Substitutions in a nanobody against TpcD

The target was the HTH iclR-type domain of TpcD, the trypacidin cluster transcriptional coactivator of Aspergillus fumigatus.

Target sequence: LAVQSQLLSCLQWLGEFQVLACLPLTDTVSIADLARLSGVPEAQLARIIRFTITIGFLQEPQRGHVAHSP

Starting nanobody, numbered sequentially along the chain: QVQLQESGGGLVQPGGSLRLSCAASGFTFNNYIMSWVRQAPGEGREWVSYIAPNTDATYYADSVKGRFTIARDNVKNTLYLLMDSLKSDDTAVYYCARLGLGGIGFDNLDAYDVWGQGTQVTVSS

Computed backbone of the complex, before any changes:
């Protein structure tokens, strides 16, 4: 239940700031670039992104870079 | 009526410059990610550049980095593409497009819900 609540909050945050739109479908971007493109604080983005990678919602093909999961 | 209308295309020589404009109407322009997309003869559409709402952060396809500049004027509701050092490979119809709210991936052309009619850019000697 706590994990489901954290996931919902993370997904709502990502949607509110349109972060998923700023992440291309066909490539990877660095967390720093994603923060710049979406206009959110990098430190907060990194924590949210790390959580979503842990649960498989997003992936990290290389260190510090993010991509959509299949 | 939600509309996008491009202008400013034309014939230029290699190495030349051109500025495209896209007039937006019928929606809150500065709430949307806006992009330029091009289609060369006989090819599919290729995403070129986008500009974020609010922050005006920009991103470019590798093929145009350092030569093209996207900008927006939220007072005039106008999107621009400043093209420098033009090459024959840049010959295409250039479209202005609005990314739909809730769209995923700026390079996903299906995520764009409003398109202009396009303006032709031809780079030839």
């Amino acid at each position: 239940l706590a994990v489901q609540s954290q996931l919902l909050s993370c997904l709502q945050w990502l949607g509110e700031f349109q972060v998923l739109a700023c992440l291309p479908l066909t490539d990877t971007v660095s967390i720093a670039d994603l923060a710049r493109l979406s206009g959110v604080p990098e430190a907060q983005l990194a924590r949210i992104i790390r959580f979503t990678i842990t649960i498989g919602f997003l992936q990290e093909p290389q260190r510090g870079h993010v991509a959509h999961s299949p | 009526q939600v509309q996008l209308q491009e202008s400013g295309g034309g014939l230029v020589q290699p190495g030349g410059s051109l500025r495209l404009s896209c007039a937006a109407s019928g929606f809150t322009f500065n709430n949307y990610i806006m992009s330029w997309v091009r289609q060369a003869p006989g090819e599919g559409r290729e995403w070129v550049s986008y500009i974020a709402p609010n922050t005006d952060a920009t991103y470019y396809a590798d093929s145009v980095k350092g030569r093209f500049t996207i900008a927006r004027d939220n007072v005039k509701n106008t999107l621009y593409l400043l093209m420098d050092s033009l090459k024959s490979d840049d010959t295409a119809v250039y479209y202005c497009a609005r990314l739909g709210l809730g769209g995923i991936g700026f390079d996903n052309l299906d995520a764009y819900d409003v398109w202009g009619q396009g303006t032709q850019v031809t780079v030839s000697s």

All structures were computer models, and the effects on binding were predicted from them rather than measured.

We began with p.Pro53Arg in the binder's CDR2, where proline had only grazed target Gln18. The prediction was an improvement on the starting design, and this variant became the parent, the design on which further substitutions were made. Arginine lay against Gln18 and hydrogen-bonded both to it and to the backbone of target Glu16, while binder Tyr50 gained contact with target Cys22. A long hydrogen-bond donor probably reached polar groups that proline could not use.

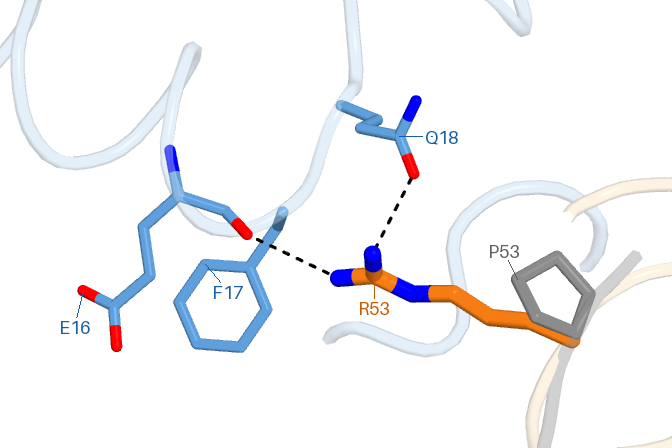
The p.Pro53Arg site, with the old side chain in gray, the new one in orange, and target Glu16, Phe17 and Gln18 in blue. Only one of the repeated predictions is pictured each time, with dashes for its possible hydrogen bonds; some don't hold up in repeat predictions, and the text doesn't count them.

The next variant paired p.Ala52Trp in CDR2 with p.Leu99Ile in CDR3. The alanine had brushed target Leu37, and the leucine had rested on target Ala21. The model said the pair weakened the interface, so the parent stayed. Ile99 still met Ala21, and Trp52 spread across target Phe17, Gln18, Cys22 and Ser38, hydrogen-bonding to the Ser38 backbone. Among other shifts, however, binder Arg53 lost its hydrogen bond to Gln18. The bulky ring may have displaced its neighbors, though neither substitution was tested alone.

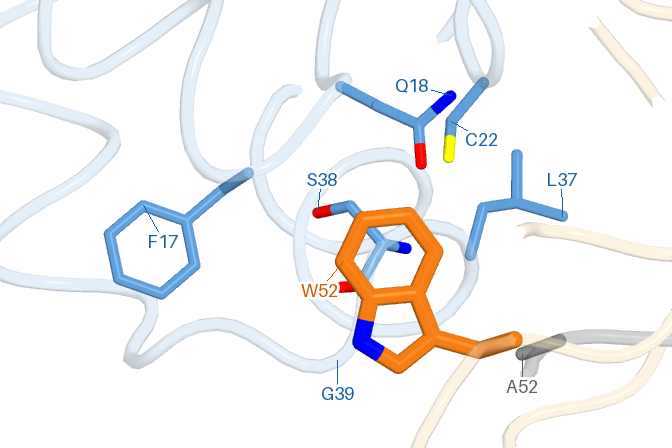
The p.Ala52Trp site, with target Phe17, Gln18, Cys22, Leu37 and Ser38.

Then came p.Ile104Pro, at a CDR3 residue that leaned on target Leu20. It was evaluated for its predicted effect on binding, and the call was strongly unfavorable. The binder could no longer be placed reliably on the target. Proline restricts the backbone, so it may have distorted the loop just where binder Gly105 and Phe106 bonded to the target's main chain.

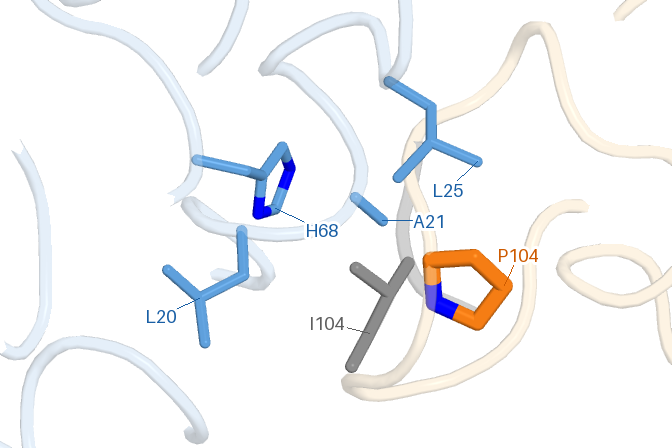
The p.Ile104Pro site, with target Leu20, Ala21, Leu25 and His68.

Another variant combined p.Ala52Tyr with p.Asp110Glu. The alanine had scarcely reached target Leu37, and the CDR3 aspartate had no lasting contact with the target. The computed result was an advance on the parent, and both substitutions were carried forward. Tyr52 settled against target Cys22 and Ser38 and hydrogen-bonded to the backbones of target Phe17 and Ser38, although binder Ala57 lost touch with target Arg36. Glu110 found no steady partner either. A ring that filled space and offered a hydroxyl seemed the likelier contributor, but its effect was not isolated.

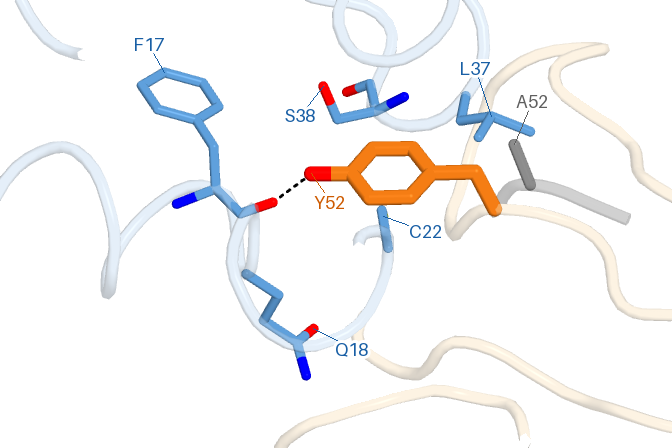
The p.Ala52Tyr site, with target Phe17, Gln18, Cys22, Leu37 and Ser38.

In CDR1, p.Ile33Thr replaced an isoleucine that sat against target Gln18. The model said this greatly weakened the interface, and the parent was retained. No trustworthy bound arrangement emerged. Threonine is smaller and more polar, so the nonpolar bulk of isoleucine may have been needed beside Gln18.

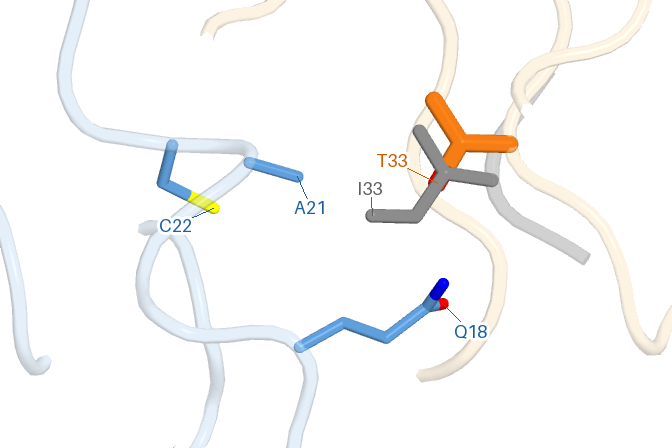
The p.Ile33Thr site, with target Gln18, Ala21 and Cys22.

Back in CDR3, p.Asp107Leu replaced an aspartate that touched target Pro24 and Leu25 and hydrogen-bonded to the backbones of Leu25 and Thr26, as well as to the Thr26 side chain. The call on predicted binding was heavily unfavorable, with no convincing placement of the binder. Leucine is roughly similar in shape, but its side chain cannot accept hydrogen bonds, which probably left this target loop without its polar partner.

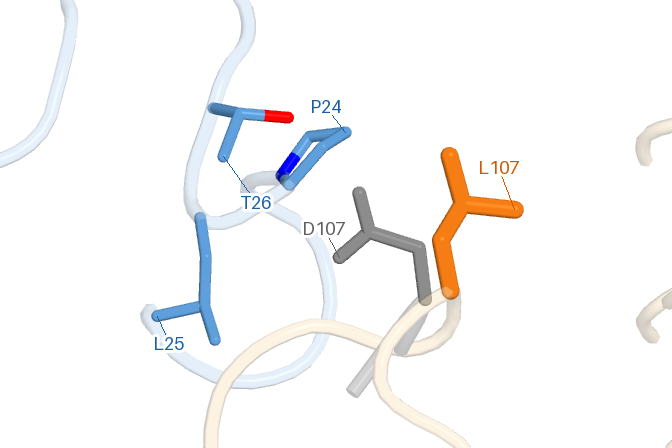
The p.Asp107Leu site, with target Pro24, Leu25 and Thr26.

With p.Ala57Gln we returned to CDR2, where the alanine lay against target Leu37. The prediction was a gain over the parent, and the substitution was kept. Glutamine held on to Leu37 and extended to target Gly39, while binder Tyr52 gave up its hydrogen bond to the backbone of target Ser38. The longer reach apparently outweighed that loss.

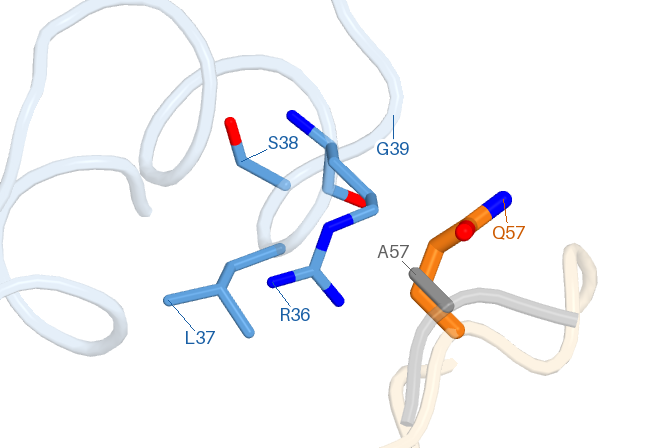
The p.Ala57Gln site, with target Arg36, Leu37, Ser38 and Gly39.

Next, p.Arg53Glu reversed the charge of the binder residue that hydrogen-bonded to target Gln18 and the backbone of target Glu16. According to the model, the interface became much weaker, and the arginine stayed. The variant had no dependable binding position. Glutamate is shorter and cannot donate a hydrogen bond to a backbone carbonyl, and its negative charge may also have been unwelcome near Glu16.

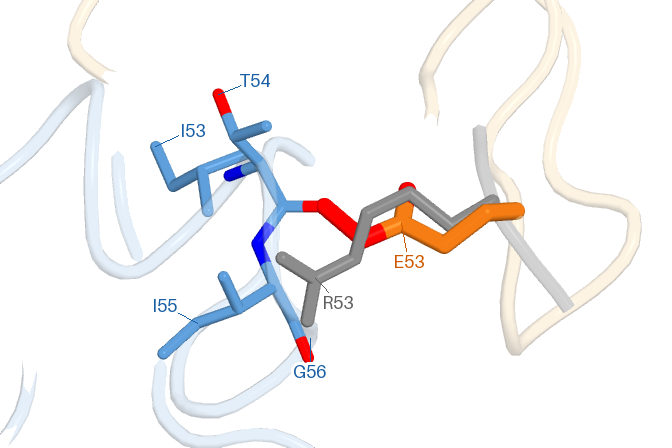
The p.Arg53Glu site, with the parent laid onto the variant's pose and target Ile53, Thr54, Ile55 and Gly56 drawn.

The substitutions p.Tyr52Trp and p.Asp107Tyr came together. Binder Tyr52 had contacted target Cys22, Ser38 and the Phe17 backbone, while binder Asp107 had engaged the target loop from Pro24 to Thr26. The pair was evaluated for binding, and the prediction was sharply unfavorable. No credible complex was available to inspect. Since Trp52 had earlier allowed a defined interface and Leu107 had not, losing the aspartate was the stronger suspect, though both changes could have contributed.

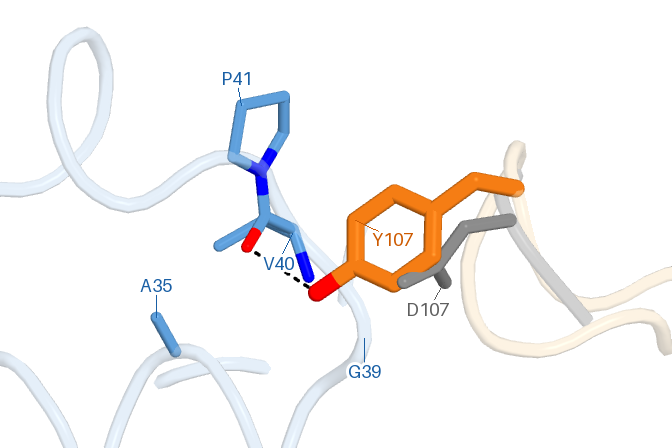
The p.Asp107Tyr site, with the parent laid onto the variant's pose and target Ala35, Gly39, Val40 and Pro41 drawn.

Another pair was p.Tyr59Val in CDR2 and p.Leu101Asp in CDR3. The tyrosine had rested on target Leu37, and the leucine had just skimmed target Gln18. The computed result was a regression from the parent. Val59 still touched Leu37, and Asp101 made no consistent contact. Elsewhere, binder Tyr50 lost its packing and hydrogen bond with Leu37, and binder Arg53 lost its bond to the backbone of target Glu16. Either the smaller side chain or the added charge could have unsettled CDR2.

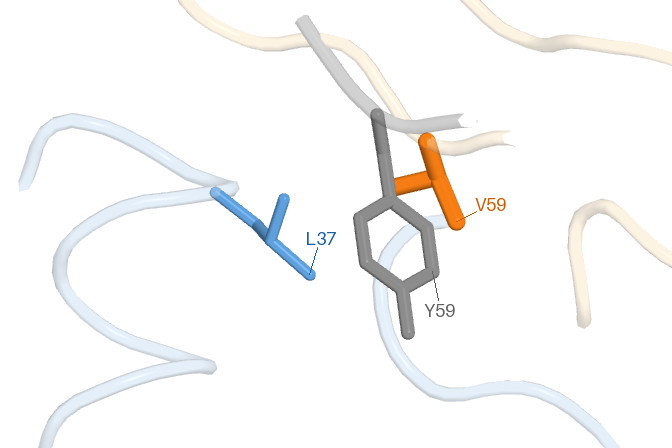
The p.Tyr59Val site, with target Leu37.

Then we had p.Asn31His with p.Gly105Glu. The CDR1 asparagine had made only glancing contact with target Gln18, whereas the CDR3 glycine shared a main-chain hydrogen bond with target Leu20. The model said the pair severely weakened the interface, and it could not position the binder with any assurance. A side chain at position 105 may have kept the backbones apart, although a contribution from His31 could not be excluded.

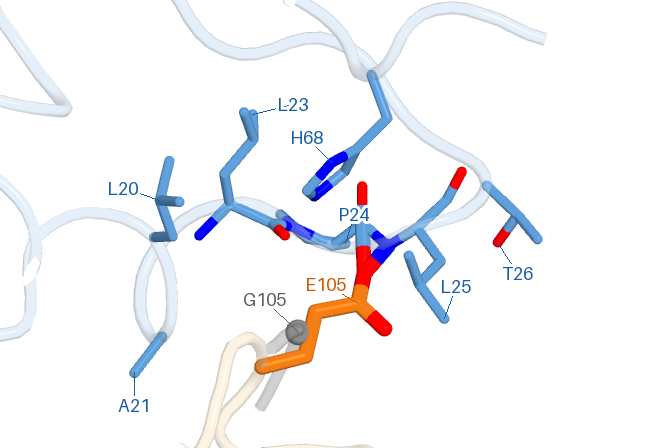
The p.Gly105Glu site, with target Leu20, Ala21, Leu23, Leu25 and His68.

The single substitution p.Gly105Leu changed that same glycine, still bonded to target Leu20 in the parent. Its effect on predicted binding was judged very unfavorable. Again there was no reliable complex. With both a charged and a nonpolar replacement faring badly, the simplest inference was that this position needed glycine's small size or its backbone freedom.

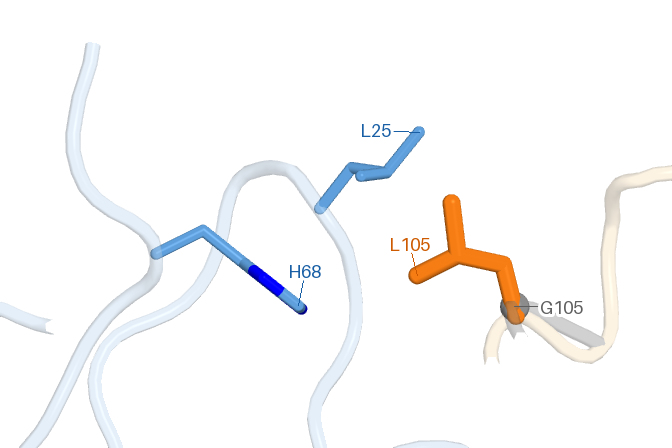
The p.Gly105Leu site, with the parent laid onto the variant's pose and target Leu25 and His68 drawn.

Next door, p.Ile104Trp replaced an isoleucine that by now touched target His68 as well as Leu20. The prediction was a step back from the parent. Tryptophan kept those partners and added target Phe57, so the contacts alone did not explain the result. Touching more of the target was no guarantee of a better design.

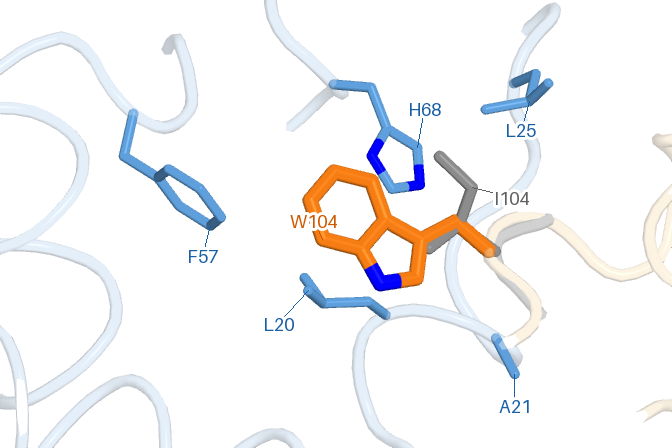
The p.Ile104Trp site, with target Leu20, Phe57 and His68.

The following variant joined p.Gln57Val to p.Asn108Glu. The glutamine had spanned target Leu37 and Gly39, and the CDR3 asparagine had lain against target Leu25. The model said these changes weakened the interface, and neither was kept. Glu108 still met Leu25, but Val57 reached only Leu37. Binder Tyr50 and Tyr52 also stopped packing against target Leu37 and Ser38, respectively. Valine, like alanine before it, may have been too short, though the new charge at position 108 could also have mattered.

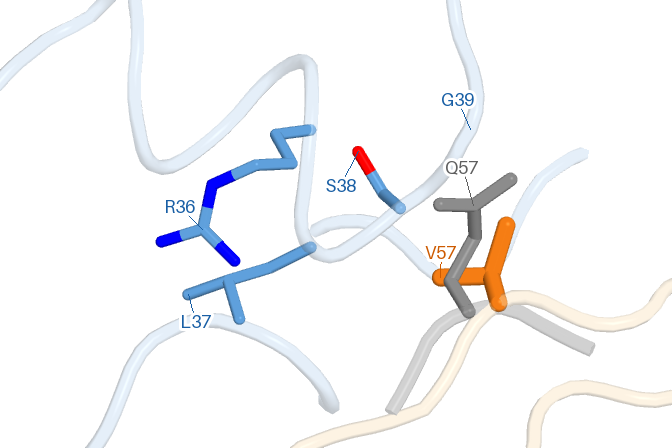
The p.Gln57Val site, with target Arg36, Leu37, Ser38 and Gly39.

The substitution p.Ile104Pro then came up again, this time in a parent whose isoleucine contacted target Leu20 and His68. It was evaluated afresh, and the predicted effect on binding was strongly unfavorable. Here the contacts could be read. Proline lay against target Leu25 and made a hydrogen bond to His68 through its backbone, and binder Tyr52 gained packing with target Phe17. But binder Gly105 lost its main-chain bond to target Leu20, binder Leu99 left target Ala21, and binder Arg53 lost its bond to target Gln18. That pattern supported the idea that proline bent CDR3 out of position.

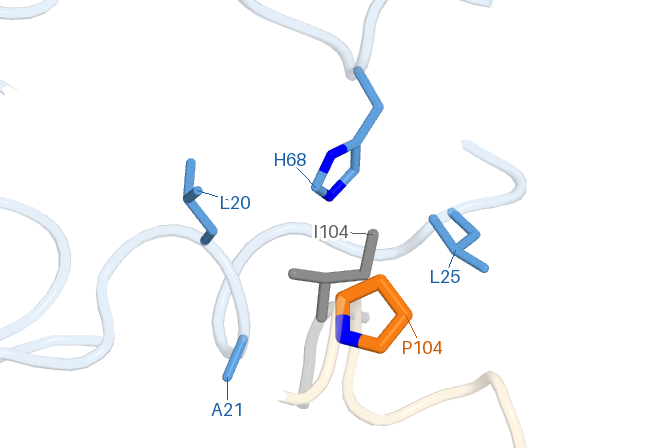
The p.Ile104Pro site in this parent, with target Leu20, Ala21, Leu25 and His68.

The best design overall carried p.Ala52Tyr, p.Pro53Arg, p.Ala57Gln and p.Asp110Glu. It was predicted to be far better than the starting nanobody, with moderate confidence in its modelled interface.

Final sequence: QVQLQESGGGLVQPGGSLRLSCAASGFTFNNYIMSWVRQAPGEGREWVSYIYRNTDQTYYADSVKGRFTIARDNVKNTLYLLMDSLKSDDTAVYYCARLGLGGIGFDNLEAYDVWGQGTQVTVSS

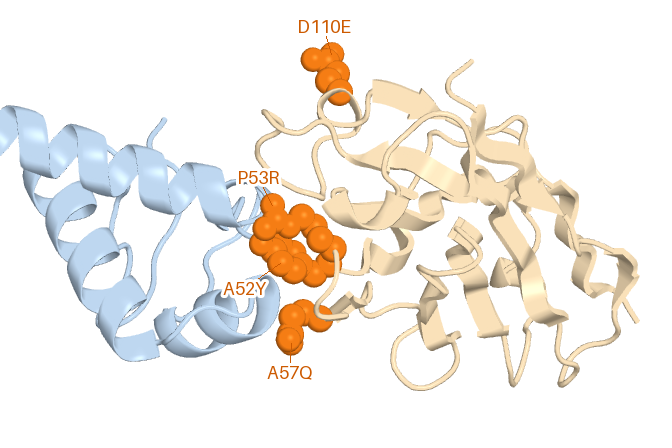
The whole final complex, with the target in pale blue, the binder in pale orange, and side chains that differ from the start as orange spheres.

So what did this target want from a binder? In CDR2, the predictions favored side chains with reach and hydrogen-bonding groups: arginine at 53 for target Glu16 and Gln18, and glutamine at 57 to lie across target Leu37 and Gly39. Tyrosine at 52, which arrived together with Glu110, served target Phe17, Cys22 and Ser38. Around them, binder Tyr50 and Tyr59 supplied aromatic packing against target Leu37, while the nonpolar binder residues Ile33 and Leu99 covered target Gln18 and Ala21, respectively.

In CDR3, the predictions favored keeping the original contact residues: isoleucine at 104 against target Leu20 and His68, glycine at 105 and phenylalanine at 106 bonded to the target's main chain, and aspartate at 107 as the hydrogen-bond acceptor for target Leu25 and Thr26. They argued against proline or tryptophan at binder position 104, a side chain at 105, a hydrophobic replacement at 107, a negative charge at 53, and a smaller polar residue at 33.